Side-chain replacements in a nanobody against an Oxalobacter YchJ-like protein

The target is the YchJ-like middle NTF2-like domain-containing protein from Oxalobacter.

Target sequence: MSKTEQKACPCGNPSYADCCQPYLEGKARPPDAVSLMRSRYTAYVLENEEYLRLTWAEENRPSGVIIEKKQPTKWIGLKILRDQEHEDRATVEFIASYKVNGRMQKLHEISRFVKEGSEWVYFDGTYF

Starting nanobody, numbered sequentially along the chain: DVQLVESGGGLVHPGGSLRLSCAASGRTSSIYIMGWFRQAPGKDREFVAAILLNSGSTYYADSVQGRFTISRDNDKNSVYLQMNSLKPEDTAVYYCAAQYPFFGSLSESLASYWGRGTQVTVSS

Computed backbone of the complex, before any changes:
């Protein structure tokens, strides 16, 4: 018998509670760039602006509103393609699926991550 | 909302230079990244250059690296594209675009605001 409803993680993993939730709630820090990427994607889905700001490299951190609620993007899924990590730097290549005007769209990006102190933060995106 | 107005397009000989301007007005405080796309007749719109308004970090398409320079003037809510060593293949309508902080790169599909475009023609 299931004891309670299980909630899938927006990032695609089976359990939100065992994946992104501890990070978004500040109970743990993502240990690597892929975990950080998944948690930031989940933060976009859940419109957690504070987590996005906290996990953004200071020099590139947005100064204004991060989540525009007037014209929301509906994020549908995330697929991590590959990642590389070396010392204080990492990249994660992904495809994010979303809907605009009822049509599916895909964003293909390579995100760069760096360490500030001991913590991974998002630095910027790169272009194909 | 936000309005973007481009200026500075025109006709120039190969090897020449032009400077495009894009002025943003309205509710600009949430704009994270601005930049330029271009579209030649019969072709898809393609990325040219982008700048992060906070840090001033710049990004360029391979085809313009070393020839084009994007810059900003936050006091005027404006970005500029200095185009040097122009080639006939640079002929296009150039569009200014602005984006909220969705992921890290300026994306045609996620850009929130677009200008109406300014024509650049490189011809002998």
């Amino acid at each position: 018998m299931s004891k309670t409803e299980q909630k899938a993680c927006p990032c695609g993993n089976p359990s939100y509670a065992d994946c992104c939730q501890p990070y978004l709630e500040g109970k743990a820090r993502p240990p690597d760039a892929v975990s950080l990427m998944r948690s930031r994607y989940t933060a976009y889905v859940l419109e957690n602006e504070e987590y996005l700001r906290l996990t953004w490299a200071e020099e590139n951190r947005p100064s204004g509103v991060i989540i525009e609620k007037k014209q929301p993007t509906k994020w549908i899924g995330l697929k991590i393609l590959r990642d590389q990590e070396h010392e204080d730097r990492a990249t994660v290549e992904f495809i994010a699926s979303y809907k605009v005007n009822g049509r599916m769209q895909k964003l293909h990006e390579i995100s760069r991550f760096v360490k500030e102190g001991s913590e991974w933060v998002y630095f910027d995106g790169t272009y194909f | 909302d936000v309005q973007l107005v481009e200026s500075g397009g025109g006709l120039v000989h190969p090897g020449g230079s032009l400077r495009l301007s894009c002025a943003a007005s309205g509710r600009t405080s949430s704009i994270y990244i601005m930049g330029w796309f271009r579209q030649a007749p019969g072709k898809d719109r393609e990325f040219v250059a982008a700048i992060l308004l906070n840090s001033g970090s710049t990004y360029y398409a391979d085809s313009v690296q070393g020839r084009f320079t994007i810059s900003r003037d936050n006091d005027k809510n404006s970005v500029y594209l200095q185009m040097n060593s122009l080639k006939p293949e640079d002929t296009a309508v150039y569009y200014c675009a602005a984006q909220y902080p969705f992921f890290g790169s300026l994306s045609e599909s996620l850009a929130s605001y677009w200008g109406r475009g300014t024509q650049v023609t490189v011809s002998s």

Every structure and binding outcome here comes from computation, and none has been measured.

1. Problem: Does the F102->L variant gain or lose affinity compared with the starting nanobody, our first template? Solution: Neither; predicted affinity is about the same. In CDR3, phenylalanine and leucine both rest against target Y44, which suggests that this contact does not require an aromatic ring. The template keeps F102.

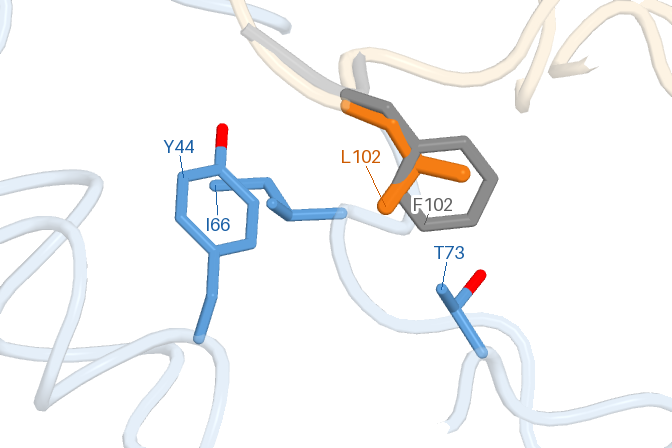
F102->L near target Y44, I66 and T73, with the old side chain gray, the new one orange and target residues blue. Each close-up shows one of several predicted models, with close polar atoms joined by dashes; some don't hold up in repeat predictions, and the text doesn't count them.

2. Problem: Could I33->A cost the binder some of its grip? Solution: Yes, the predicted grip loosens. I33 in CDR1 only grazes target Y127, yet the alanine variant has no reliable bound arrangement. So light a contact hardly explains the loss; perhaps isoleucine's bulk supports the binder's own loops. I33 stays.

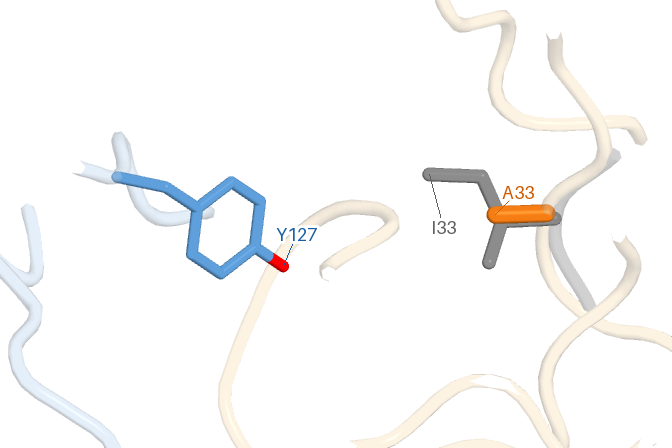
I33->A beside target Y127.

3. Problem: With L52->N, S57->H and Y100->R together, which way does binding move? Solution: Upward: predicted binding improves. In CDR2, N52 gives up most of leucine's contact with target N60. Where S57 only brushed that same residue, the longer H57 hydrogen-bonds to target E59 and lies against target F123. In CDR3, R100 retains contact with target E68 but loses tyrosine's hydrogen bond. Histidine's reach may help, but its contribution is not isolated. All three replacements enter the template.

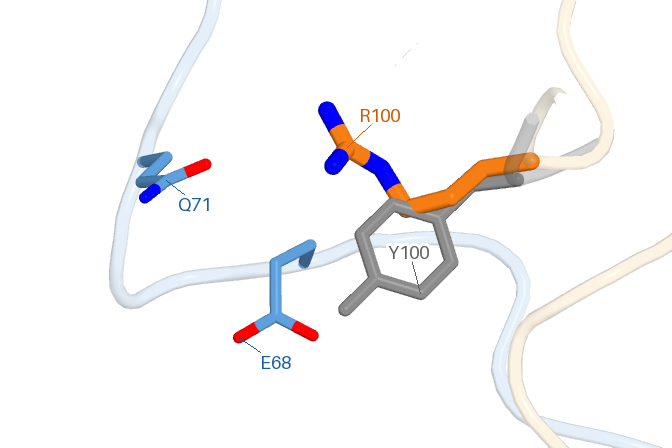
Y100->R near target E68 and Q71.

4. Problem: What do Y32->F, S55->L and S105->K do to binding? Solution: They sharply weaken predicted binding, leaving no dependable model of the complex. In the template, Y32 in CDR1 hydrogen-bonds to target W56 and the target N60 backbone, while S55 in CDR2 also bonds to N60. Both lose their hydroxyls, and a long lysine replaces the CDR3 serine that skims target E109, Y122, G125 and Y127. Lost bonds or crowding could be responsible. The template stands.

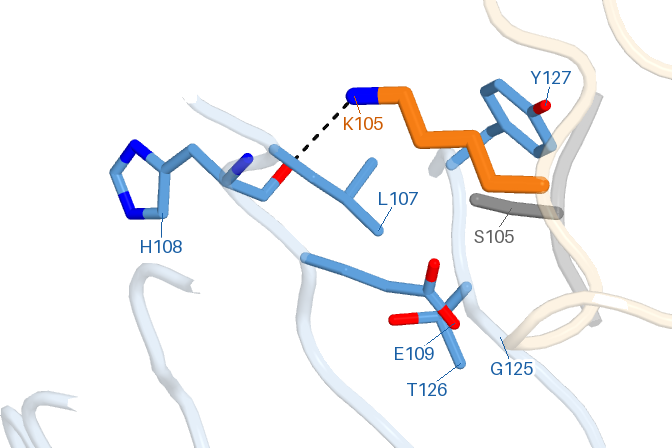
S105->K among target L107, E109, G125 and Y127.

5. Problem: If Y32->W were the only difference from the template, would binding remain the same? Solution: No, it is predicted to decrease. Tryptophan still sits against target W56 and P62 and bonds to the target N60 backbone, but the hydrogen bond to W56 and the packing against N60 disappear. Elsewhere, binder H57 gains packing with target E59, while binder L110 loses it with target Y98. The larger ring seems an imperfect substitute for tyrosine's, so Y32 remains.

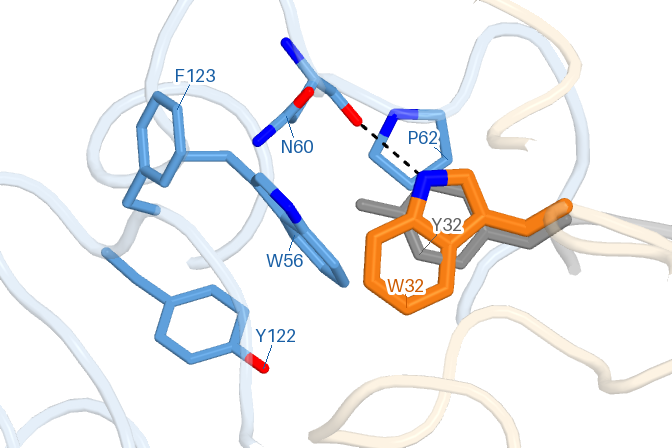
Y32->W near target W56, N60 and P62.

6. Problem: Compared with the template, does the Y32->K version bind better? Solution: No, predicted binding declines steeply. The variant cannot be placed on the target with confidence, so lysine's contacts are unknown. A flexible, charged chain probably cannot reproduce the flat surface that tyrosine offers target W56 and P62. The replacement is dropped.

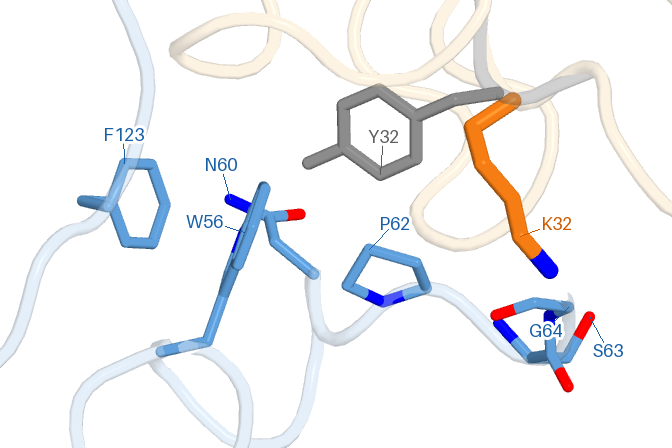
Y32->K, laid onto the template's pose, near target W56, N60 and P62.

7. Problem: Does a variant carrying Y32->F, N54->T and S105->E gain or lose affinity? Solution: It loses predicted affinity. F32 stays against target W56 and P62 but lacks tyrosine's hydrogen bonds. T54 in CDR2 preserves asparagine's bond to the target R61 backbone and adds packing with target N60 and R61. E105 presses against target D124, bringing negative charges together. Repulsion and the missing hydroxyl at position 32 are both plausible costs. None of these replacements is kept.

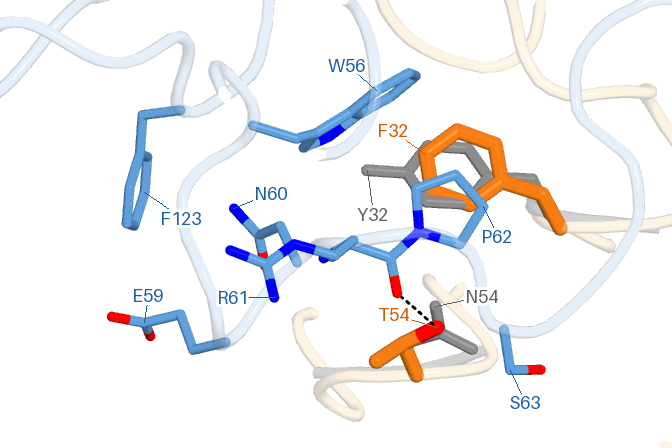
Y32->F and N54->T with target W56, N60, R61 and P62.

8. Problem: Could F102->L, made on the current template, cost the binder some grip? Solution: No, the modelled grip tightens. Leucine again takes over phenylalanine's contact with target Y44, and now the backbone of binder S105 gains a hydrogen bond to target E109. The same replacement was neutral before positions 52, 57 and 100 changed, so its value appears to depend on context, perhaps through how CDR3 settles. L102 joins the template.

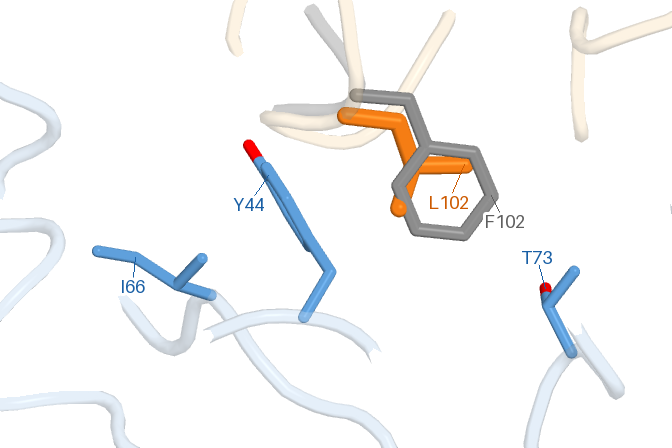
F102->L with target Y44, I66 and T73.

9. Problem: In which direction, if any, does I33->V shift binding? Solution: Downward: computed binding deteriorates. Valine is just one carbon smaller, but the faint touch on target Y127 goes, and no consistent contact replaces it. Together with the alanine result, this suggests that isoleucine's full size matters, though the contacts say little about why. I33 is retained.

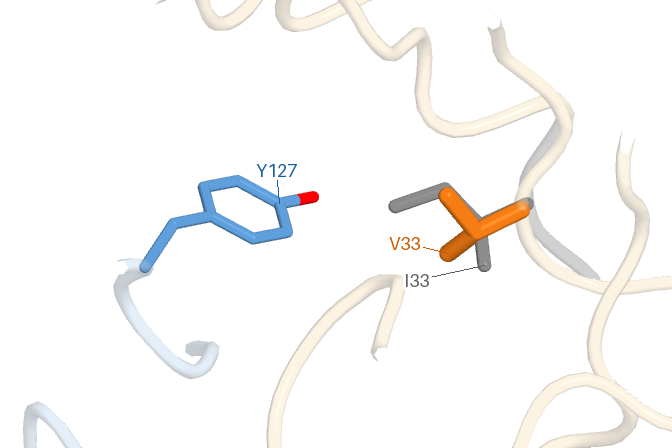
I33->V beside target Y127.

10. Problem: What does combining I33->V, G104->T and L106->N do to binding? Solution: It greatly weakens predicted binding. In CDR3, the G104 backbone bonds to target E109 and Y122; threonine bonds to Y122 and presses on it and target D124, but loses the E109 link. N106 still contacts target Y127, without the backbone bond that L106 made. The bonds from binder S105 to target E109 and from binder S109 to target Y98 also vanish. A side chain at 104 may displace the loop, but V33, again out of steady contact, is already unfavorable alone. The template is unchanged.

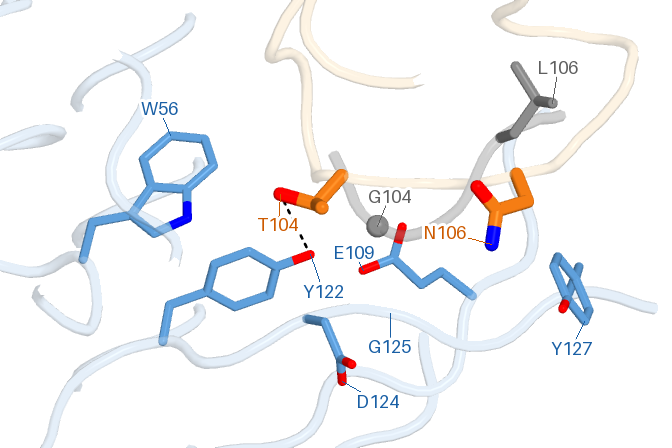
G104->T and L106->N among target E109, Y122, D124 and Y127.

11. Problem: If Y32->F, H57->S and L102->F were the only differences, would binding remain the same? Solution: No, it is expected to fall a long way, and no trustworthy pose emerges. The variant removes the Y32 hydroxyl, takes away the histidine that reaches target E59 and F123, and undoes the favorable leucine beside target Y44. These costs may add up, though their shares are unknown. All three replacements are discarded.

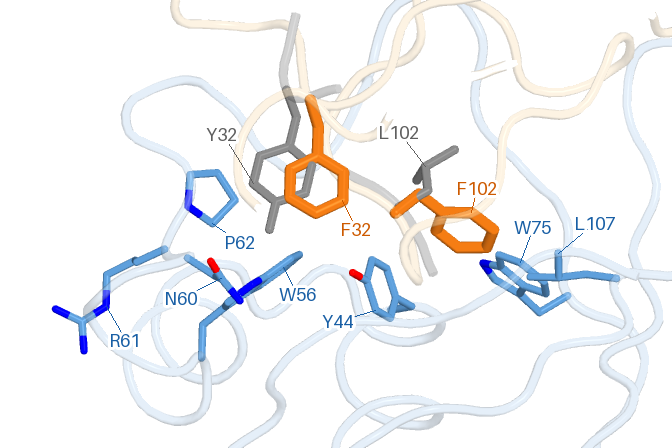
Y32->F and L102->F near target Y44, W56, N60 and P62.

12. Problem: Does the S29->F version improve on the template's binding? Solution: No, predicted binding drops severely. S29 in CDR1 makes only glancing contact with target G64, and the phenylalanine variant yields no convincing complex. The contacts do not explain so large a loss, although a bulky ring might disturb the loop's shape. S29 stays.

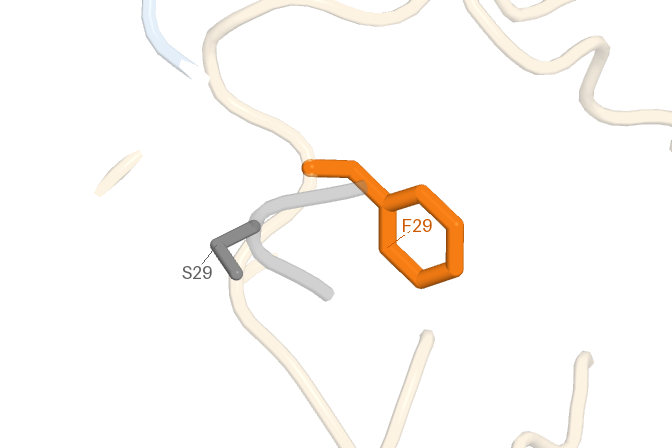
S29->F, laid onto the template's pose, with no target residue close enough to draw.

13. Problem: Does the L110->H variant gain or lose affinity relative to the template? Solution: It gains predicted affinity. At this CDR3 position, histidine preserves leucine's packing with target Y98 and L107 and adds a hydrogen bond to Y98. A polar ring plausibly suits a tyrosine neighbor, which offers both a flat face and a hydroxyl. Binder S109 switches its bond from target Y98 to the target K106 backbone, while binder A50 and S105 gain packing with target Y127 and E109, respectively. H110 is carried forward.

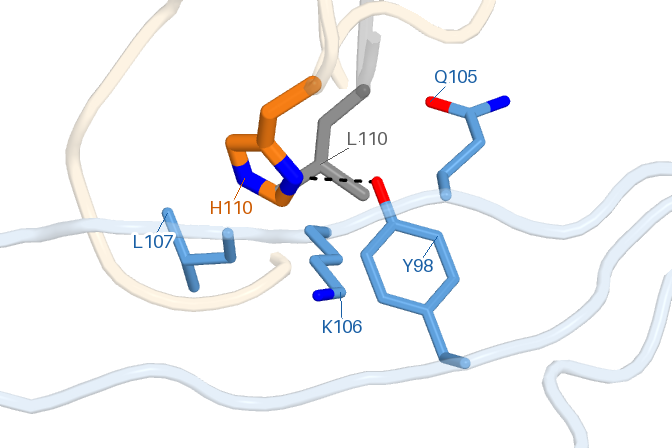
L110->H with target Y98, Q105, K106 and L107.

14. Problem: Could S105->G cost the binder some of its hold? Solution: Yes, the predicted hold loosens dramatically. Glycine keeps the backbone bond to target E109 but loses serine's side-chain bond to it, along with packing against target E109, G125 and Y127. Binder Y32 and H110 also lose their hydrogen bonds, although binder N54 gains one to the target E59 backbone. Serine may therefore help to steady the wider interface, and it remains in the template.

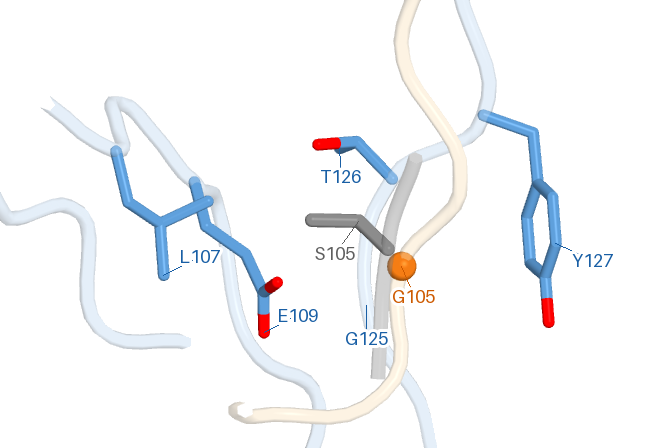
S105->G near target E109, G125 and Y127.

15. Problem: Which way, if at all, does binding move with S29->N? Solution: Downward: modelled binding worsens. Where serine brushed target G64, N29 forms a backbone-to-backbone hydrogen bond with target V65, and binder L102 picks up contact with target W75. However, binder S105 no longer nestles against target G125 and Y127, nor binder H110 against target Y98. Those losses appear to outweigh the gains, and S29 is kept.

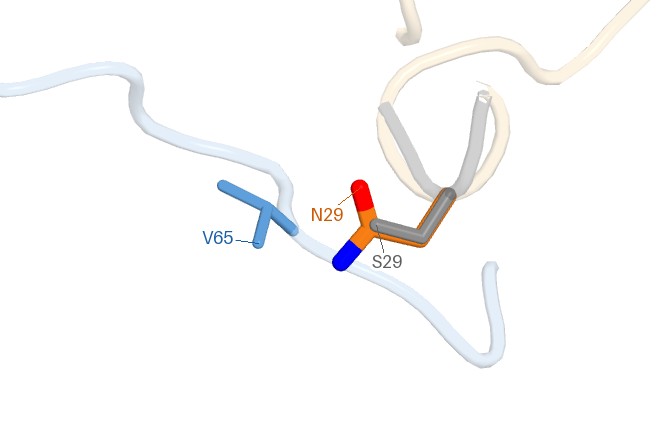
S29->N beside target V65.

The best design overall is variant 13, which carries L52->N, S57->H, Y100->R, F102->L and L110->H. Its interface is modelled with confidence, and it is predicted to bind far better than the starting nanobody.

Final sequence: DVQLVESGGGLVHPGGSLRLSCAASGRTSSIYIMGWFRQAPGKDREFVAAINLNSGHTYYADSVQGRFTISRDNDKNSVYLQMNSLKPEDTAVYYCAAQRPLFGSLSESHASYWGRGTQVTVSS

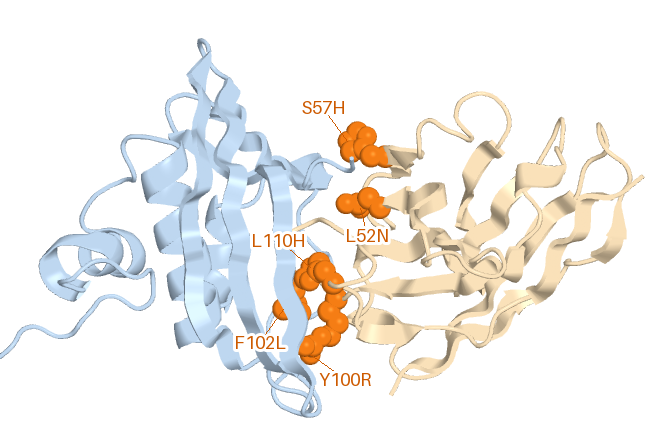
The whole final complex, with the target pale blue, the binder pale orange and side chains that differ from the start as orange spheres.

What does this target want from a binder? The predictions favor a CDR3 with a hydrophobic center. Binder P101 meets target W56, P62 and I66, while binder F103 sits among target M37, Y41, Y44, W75, F94 and L107, although neither position is varied here. Between them, leucine at 102 matches or beats phenylalanine, depending on context. Further along, the favored pattern is glycine at 104 and a small hydroxyl side chain at 105, both bonding to target E109, then leucine at 106 against target Y127. At 110, histidine supplies both packing and a hydrogen bond to target Y98.

In CDR1, the predictions favor tyrosine at 32, with its ring and hydroxyl beside target W56, N60 and P62, along with isoleucine at 33 and serine at 29. Binder N52, H57 and R100 are supported as a group. In the final model, H57 bonds to target E59, and R100 to target T73 and the target Q71 backbone.

The predictions argue against replacing binder Y32, trimming I33, enlarging S29 or removing the S105 side chain. Charge at 105 and bulk at 104 also look risky, though they appear only in combined variants. Even positions that scarcely meet the target, such as 29 and 33, call for care.